# Designing a nanobody against a DUF3060 domain

The nanobody covers a face of β-strands, their connecting loops and a little helix on a DUF3060 domain-containing protein from Mycobacteriaceae. All structures and outcomes here come from computation, and none has been measured.

Target sequence: MVTAPAAHAIYGDTHIVGQGIRQTVDCNDATLYVLGSQNIINVVGSCWAITVQGSSNTIIADTVVNDITVYGIDQTVFFHNGEPALIDRGRELGMANRLQRVPA

Starting nanobody: QVQLVETGGGLVQPGGSLKLSCAASGSISRFYWMGWYRQAPGKQRELVATMTSIGLTASEDSVKGRFTISRDNAKNTVYLQMNSLKPEDTAVYYCNAFDPDDDKKLYWGQGTQVTVSS

In silico complex, binder last:
């Protein structure tokens, strides 16, 4: 488990809640939640899902299985492996986000 | 159907305070997070503050130290205490609530206007 202010395990999931957090975390095959702003999170291992709320968060993930879902604006989620559903709920409100597979 | 109703907006002078309330039509325990977004004229809607069901919070840098989010589970209400208000805080403030077990649905209120002006 990463430090308590930056990441918590809740029901097996990993939670990063705050401002300007820069961390590397492991999803342990569960869901990563990133809530806040200007967080830069590197993710190792495999995630079931990634869910992001807020603004200007950047997540660089390895493997994501089920979905990547974002709320808010200027969110960036890059991932290397997996075939997750890419769900941009910010775009439904005209907010720009980027969810994209990228080379390792 | 979840309903969120914001109250407490209004006109206030710079340096003043307001407390916004967001009352939910049912138990707020179902929501993993609740929070506040705002939208100023000509701008995109943006996060102001958010609070998880276990009390972890995040807020935008421009409001940090001035705005405090809190909740009252017995009243099914989340609050935003806004102190040291500035003209740039002028916006419509929207409450939201996230239910991870209802198709990851994010519910929104109708908004309440906050105007900070001399």
């Amino acid at each position: 488990m990463v430090t308590a202010p930056a990441a918590h395990a809740i029901y097996g999931d990993t939670h990063i809640v705050g401002q300007g957090i820069r961390q590397t975390v492991d999803c342990n095959d569960a869901t990563l939640y990133v809530l806040g702003s200007q967080n830069i999170i590197n993710v190792v291992g495999s995630c079931w899902a990634i869910t992001v709320q807020g603004s200007s968060n950047t997540i660089i993930a390895d493997t994501v299985v089920n979905d990547i879902t974002v709320y808010g604006i200027d969110q960036t989620v890059f991932f290397h492996n997996g075939e997750p559903a890419l769900i941009d709920r910010g775009r439904e409100l005209g907010m720009a986000n980027r969810l994209q597979r990228v080379p390792a | 159907q979840v309903q969120l109703v914001e109250t407490g907006g209004g006109l206030v002078q710079p340096g003043g305070s307001l407390k916004l309330s967001c009352a939910a039509s049912g138990s707020i325990s179902r929501f993993y997070w609740m929070g506040w977004y705002r939208q100023a004229p000509g701008k995109q809607r943006e996060l102001v503050a958010t609070m998880t069901s276990i009390g972890l919070t995040a807020s935008e840098d421009s409001v940090k130290g001035r705005f405090t989010i809190s909740r009252d589970n017995a009243k099914n209400t989340v609050y935003l205490q806004m102190n040291s208000l500035k003209p740039e805080d002028t916006a419509v403030y929207y409450c939201n609530a996230f239910d991870p077990d209802d198709d990851k649905k994010l519910y929104w209120g109708q908004g309440t206007q906050v105007t900070v002006s001399s």

Numbering runs sequentially along each chain, without an antibody scheme. Every mutation is in the nanobody, and each candidate is built on and compared with the template, the best design so far.

## Candidate 1

Problem: What happens with lysine in place of Ser59 (CDR2) and aspartate in place of Asn96 (CDR3)?

Solution: Predicted binding is essentially unchanged, and the template stays. Ser59 makes a backbone hydrogen bond to target Gln19, whereas lysine only grazes target Gln19 and Ser37. Either residue at 96 merely brushes target Gln53.

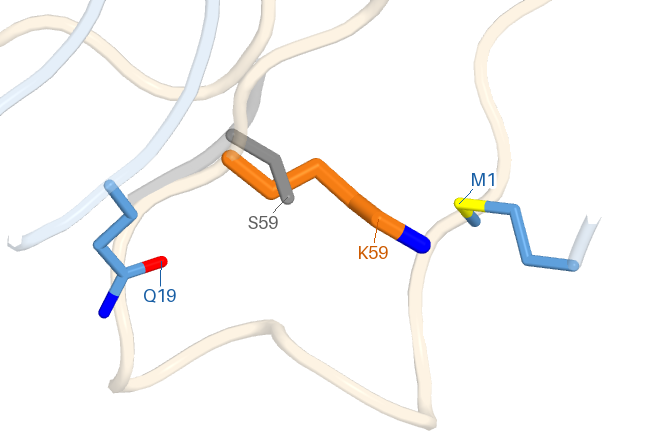
Lysine in place of Ser59 near target Met1 and Gln19, with the old side chain gray, the new one orange and target residues blue. Here and below, any dashes link polar atoms that lie close in one sampled model; the text goes by what most predictions agree on, which may be fewer bonds.

## Candidate 2

Problem: How does lysine in place of Trp33 (CDR1) fare?

Solution: Predicted binding is far weaker, and no reliable pose emerges. Trp33 lies against target Leu35, Thr51, Gln53 and Tyr71 and hydrogen-bonds to that glutamine. A flexible, charged chain probably cannot replace its broad ring.

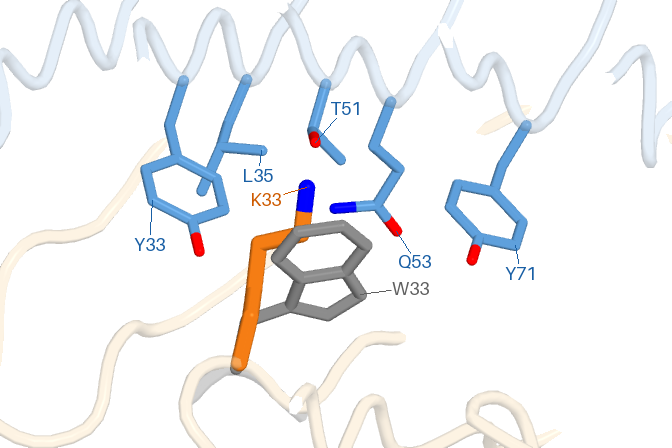
Lysine in place of Trp33, laid onto the earlier design's pose, with target Leu35, Thr51, Gln53 and Tyr71.

## Candidate 3

Problem: What about methionine in place of Trp33?

Solution: Predicted binding is again sharply reduced, with no dependable placement on the target. Methionine is nonpolar but slender, which suggests that this patch needs tryptophan's size and shape as well as its hydrophobicity.

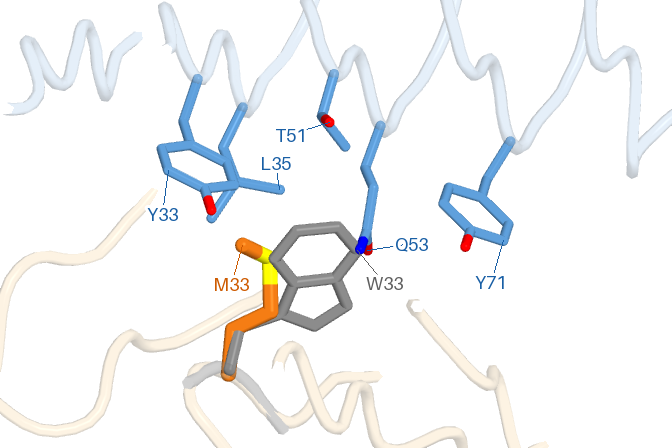
Methionine in place of Trp33, with target Leu35, Thr51, Gln53 and Tyr71.

## Candidate 4

Problem: What does tyrosine in place of Phe98 (CDR3) do?

Solution: Predicted binding is improved, and this candidate becomes the template. Phenylalanine rests against target Tyr33 and Tyr71; tyrosine keeps only Tyr71. Nanobody Leu47 and Ser59 gain backbone hydrogen bonds to target Ser55 and Ser37, respectively, while nanobody Lys104 loses its bond to target Thr51. The added hydroxyl has no evident partner, so the benefit may come from a small shift in seating.

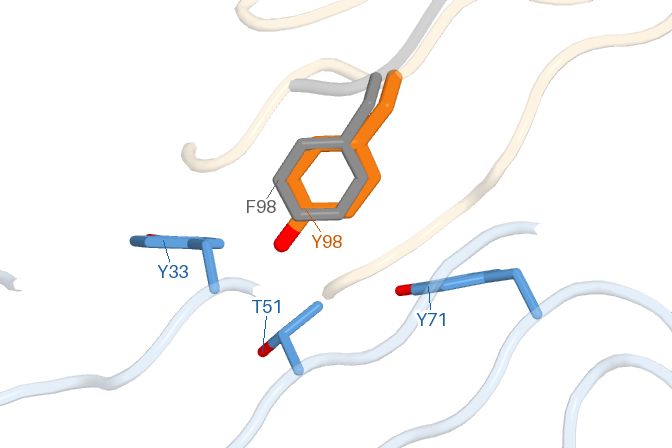
Tyrosine in place of Phe98, with target Tyr33, Thr51 and Tyr71.

## Candidate 5

Problem: What follows from tyrosine in place of Ala58 (CDR2)?

Solution: It is predicted to impair binding severely. Alanine touches target Gly18; tyrosine also reaches target Gln19, Gly36 and Ser37, hydrogen-bonding to the serine. However, nanobody Tyr32 loses its bond to target His15 and its contact with Leu35, and nanobody Trp33 leaves target Thr51. The bulky ring may lever CDR1 out of position.

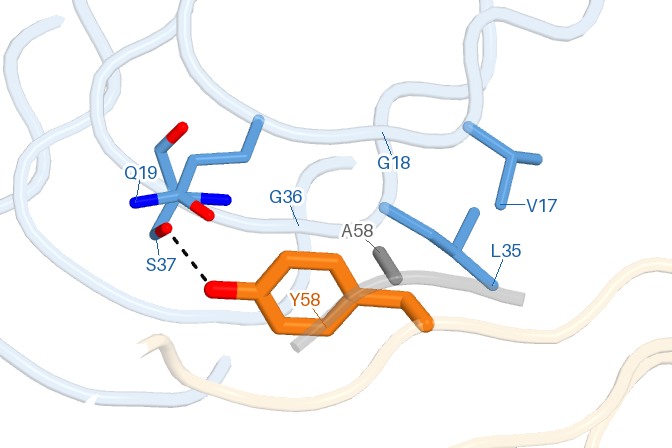
Tyrosine in place of Ala58, with target Gly18, Gln19, Gly36 and Ser37.

## Candidate 6

Problem: How does glutamate in place of Tyr98 affect the design?

Solution: Predicted binding is much weaker. Glutamate still touches target Tyr71, but a carboxylate is probably a poor substitute for a ring against that aromatic surface. Nanobody Tyr32 and Trp33 also lose target Leu35 and Thr51, respectively.

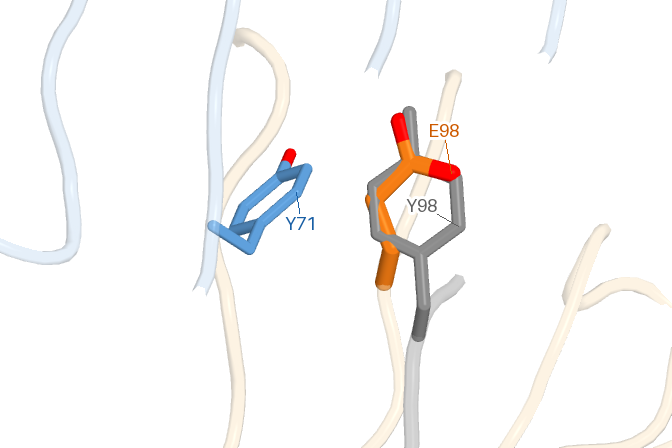
Glutamate in place of Tyr98, with target Tyr71.

## Candidate 7

Problem: What results from phenylalanine in place of Trp33 with glutamate in place of Leu56 (CDR2)?

Solution: Together they greatly reduce predicted binding. The smaller ring keeps target Leu35 and Gln53 but gives up Thr51 and Tyr71. Glutamate retains leucine's contact with target Val17 and swaps packing against His8 for a hydrogen bond. Reduced coverage at position 33 is a plausible cause, though neither mutation is tested alone.

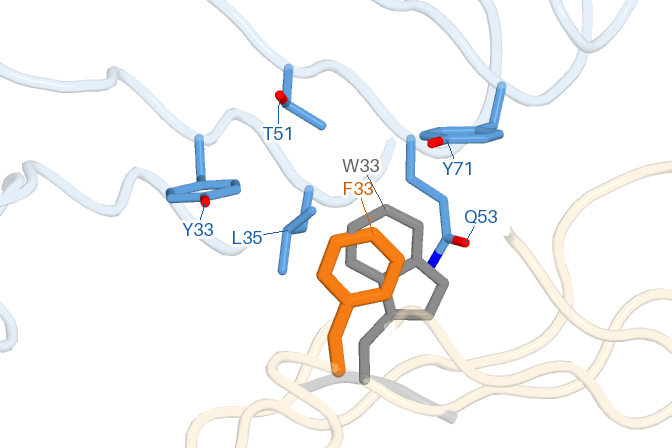
Phenylalanine in place of Trp33, with target Leu35, Thr51, Gln53 and Tyr71.

## Candidate 8

Problem: What is the effect of histidine in place of Tyr32 (CDR1)?

Solution: Predicted binding is strongly reduced. Histidine preserves the hydrogen bond to target His15 and the packing against His15 and Tyr33, but no longer reaches target Leu35. The larger, less polar tyrosine ring seems to matter beyond its hydrogen bond.

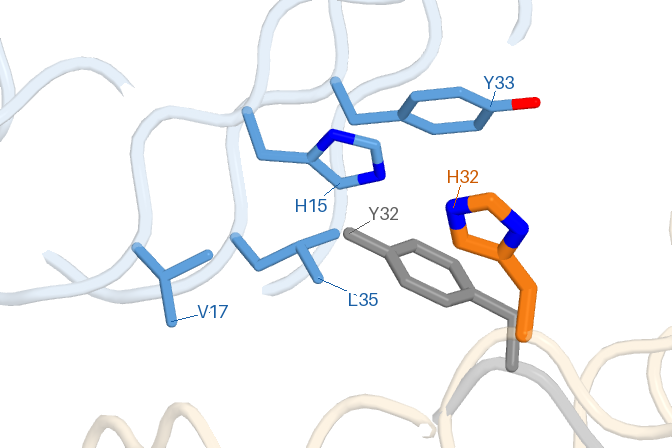
Histidine in place of Tyr32, with target His15, Tyr33 and Leu35.

## Candidate 9

Problem: What happens with isoleucine in place of Thr57 (CDR2) and phenylalanine in place of Tyr98?

Solution: Predicted binding is weaker. Either residue at 57 only skims target Val17 and Gly18. Phenylalanine adds target Thr51 and Tyr33 to the Tyr71 contact, yet hydrogen bonds vanish between nanobody Tyr37 and target Gln53, and between nanobody Ser59 and target Ser37. This pair alone cannot show which mutation is responsible.

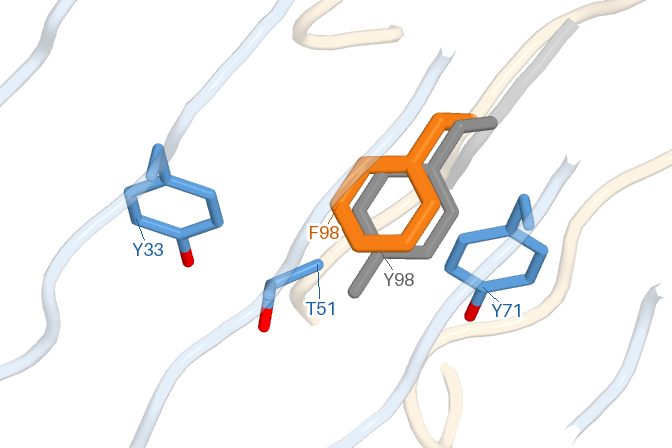
Phenylalanine in place of Tyr98, with target Tyr33, Thr51 and Tyr71.

## Candidate 10

Problem: How do isoleucine in place of Trp33 and valine in place of Leu106 (CDR3) fare?

Solution: The pair is predicted to impair binding heavily. Of tryptophan's target partners, isoleucine keeps only Leu35, while valine meets target Tyr71 as leucine does. The shrunken footprint at 33 is the likelier explanation, though valine may contribute.

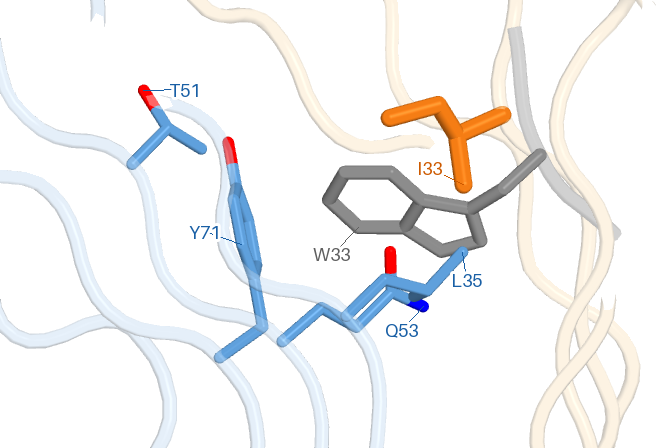
Isoleucine in place of Trp33, with target Leu35, Thr51, Gln53 and Tyr71.

## Candidate 11

Problem: What comes of phenylalanine in place of Thr50 (CDR2) and tyrosine in place of Leu106?

Solution: Predicted binding is far weaker, and the pose becomes uncertain. In the template, Thr50 nestles against target Gln53 and hydrogen-bonds to it, while Leu106 meets target Tyr71. Either new ring might crowd the interface, and phenylalanine cannot supply threonine's hydroxyl.

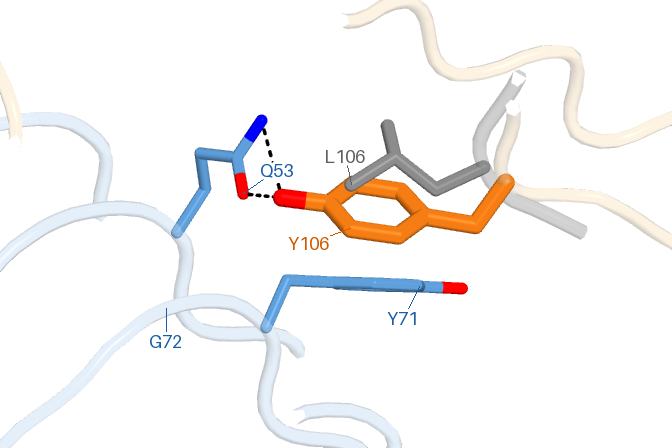
Tyrosine in place of Leu106, with target Gln53, Tyr71 and Gly72.

## Candidate 12

Problem: What do leucine in place of Ile54 and tryptophan in place of Thr57, both in CDR2, do?

Solution: Predicted binding is stronger, and both mutations enter the template. Ile54 touches target Ile10, whereas leucine has no lasting partner. Tryptophan, like threonine, only grazes target Val17 and Gly18, and now brushes Gln19 too. These contacts do not explain the gain, and neither mutation can be credited separately.

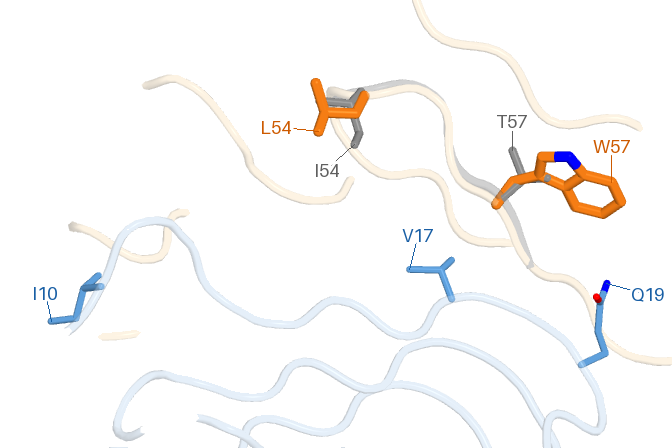
Tryptophan in place of Thr57 and leucine in place of Ile54, with target Ile10, Val17 and Gln19.

## Candidate 13

Problem: How does the design respond to tyrosine in place of Lys104 (CDR3)?

Solution: Predicted binding is greatly reduced. Tyrosine keeps the packing against target Asp67 and Thr69 and the backbone hydrogen bond to Tyr71, and even reaches target Ile87. But lysine's salt bridge with Asp67 becomes a hydrogen bond from a neutral side chain, suggesting that positive charge matters here.

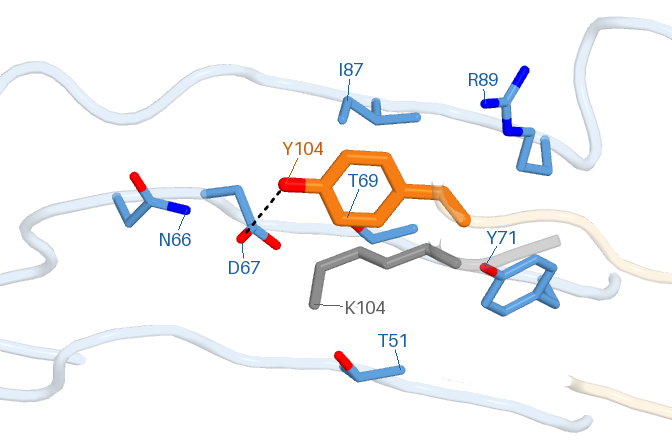
Tyrosine in place of Lys104, with target Asp67, Thr69, Tyr71 and Ile87.

## Candidate 14

Problem: What happens with glutamine in place of Trp33?

Solution: Predicted binding is much weaker, with no trustworthy pose. Glutamine can form hydrogen bonds, but presumably cannot span the surface from target Leu35 to Tyr71 as tryptophan does.

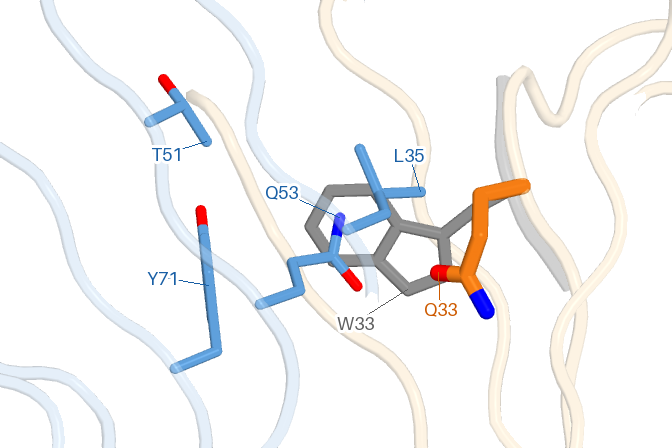
Glutamine in place of Trp33, with target Leu35, Thr51, Gln53 and Tyr71.

## Candidate 15

Problem: What does aspartate in place of Tyr98 do?

Solution: It is predicted to impair binding severely, and the nanobody finds no convincing position. As with glutamate, trading the ring beside target Tyr71 for a negative charge appears costly.

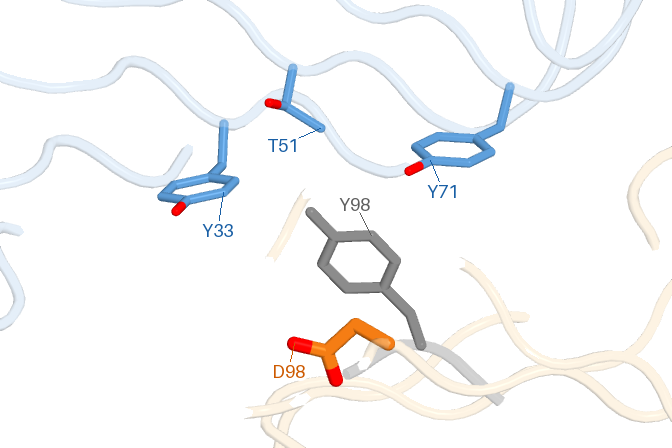
Aspartate in place of Tyr98, with target Tyr33, Thr51 and Tyr71.

## Candidate 16

Problem: How does tyrosine in place of Thr50 fare?

Solution: Predicted binding is sharply reduced, again without a reliable pose. Tyrosine has a hydroxyl, but carries it much farther out than threonine. Taken with the phenylalanine candidate, this suggests too little room for a ring beside target Gln53.

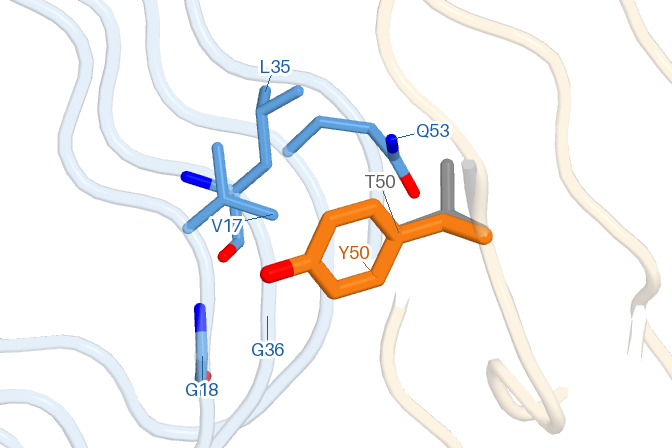
Tyrosine in place of Thr50, laid onto the earlier design's pose, with target Leu35, Gly36 and Gln53.

## Candidate 17

Problem: What is the effect of phenylalanine in place of Tyr98 on its own?

Solution: Predicted binding is weaker. Phenylalanine keeps target Tyr71 and adds target Tyr33, and nanobody Leu54 now touches target Ile10. The added contacts do not account for the decline, but the preference for tyrosine agrees with candidates 4 and 9.

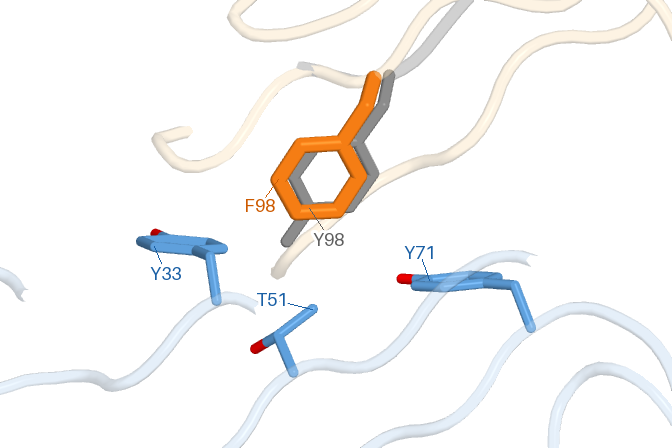
Phenylalanine in place of Tyr98, with target Tyr33, Thr51 and Tyr71.

## The resulting design

Candidate 12 is the best overall, with leucine in place of Ile54, tryptophan in place of Thr57 and tyrosine in place of Phe98. Its predicted binding is improved over the start, and its interface is modelled with confidence.

Final nanobody: QVQLVETGGGLVQPGGSLKLSCAASGSISRFYWMGWYRQAPGKQRELVATMTSLGLWASEDSVKGRFTISRDNAKNTVYLQMNSLKPEDTAVYYCNAYDPDDDKKLYWGQGTQVTVSS

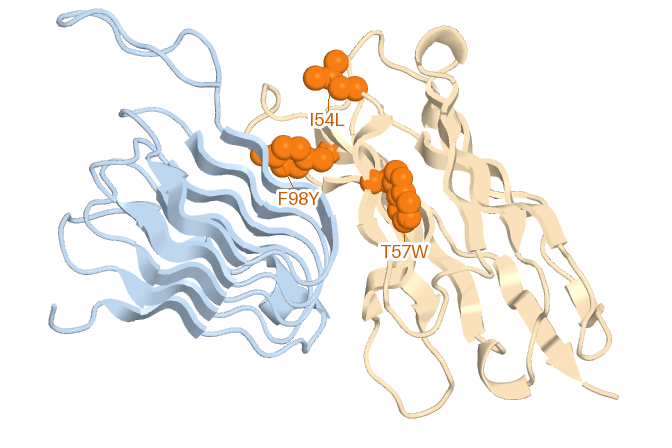
The final complex, with the target pale blue, the nanobody pale orange and side chains that differ from the start as orange spheres.

## What this target wants from a binder

The predictions favor large aromatic side chains across the target's strands: nanobody Trp33 over target Leu35, Thr51, Gln53 and Tyr71, nanobody Tyr32 against target His15, Tyr33 and Leu35, and nanobody Tyr98 beside target Tyr71. They also favor a positive charge at nanobody position 104 facing target Asp67, a compact hydrogen-bonding residue at 50 beside target Gln53, and a small residue at 58. Leu54 and Trp57 are favored as a pair. Framework residues Tyr37, Gln44, Arg45, Leu47, Glu60 and Trp108 also meet the target, but are never varied.

The predictions argue against shrinking positions 32 or 33, placing acids at 98, putting rings at 50 or 58, or exchanging the charge at 104 for a ring. Extra contacts at a mutated position do not by themselves mean stronger predicted binding.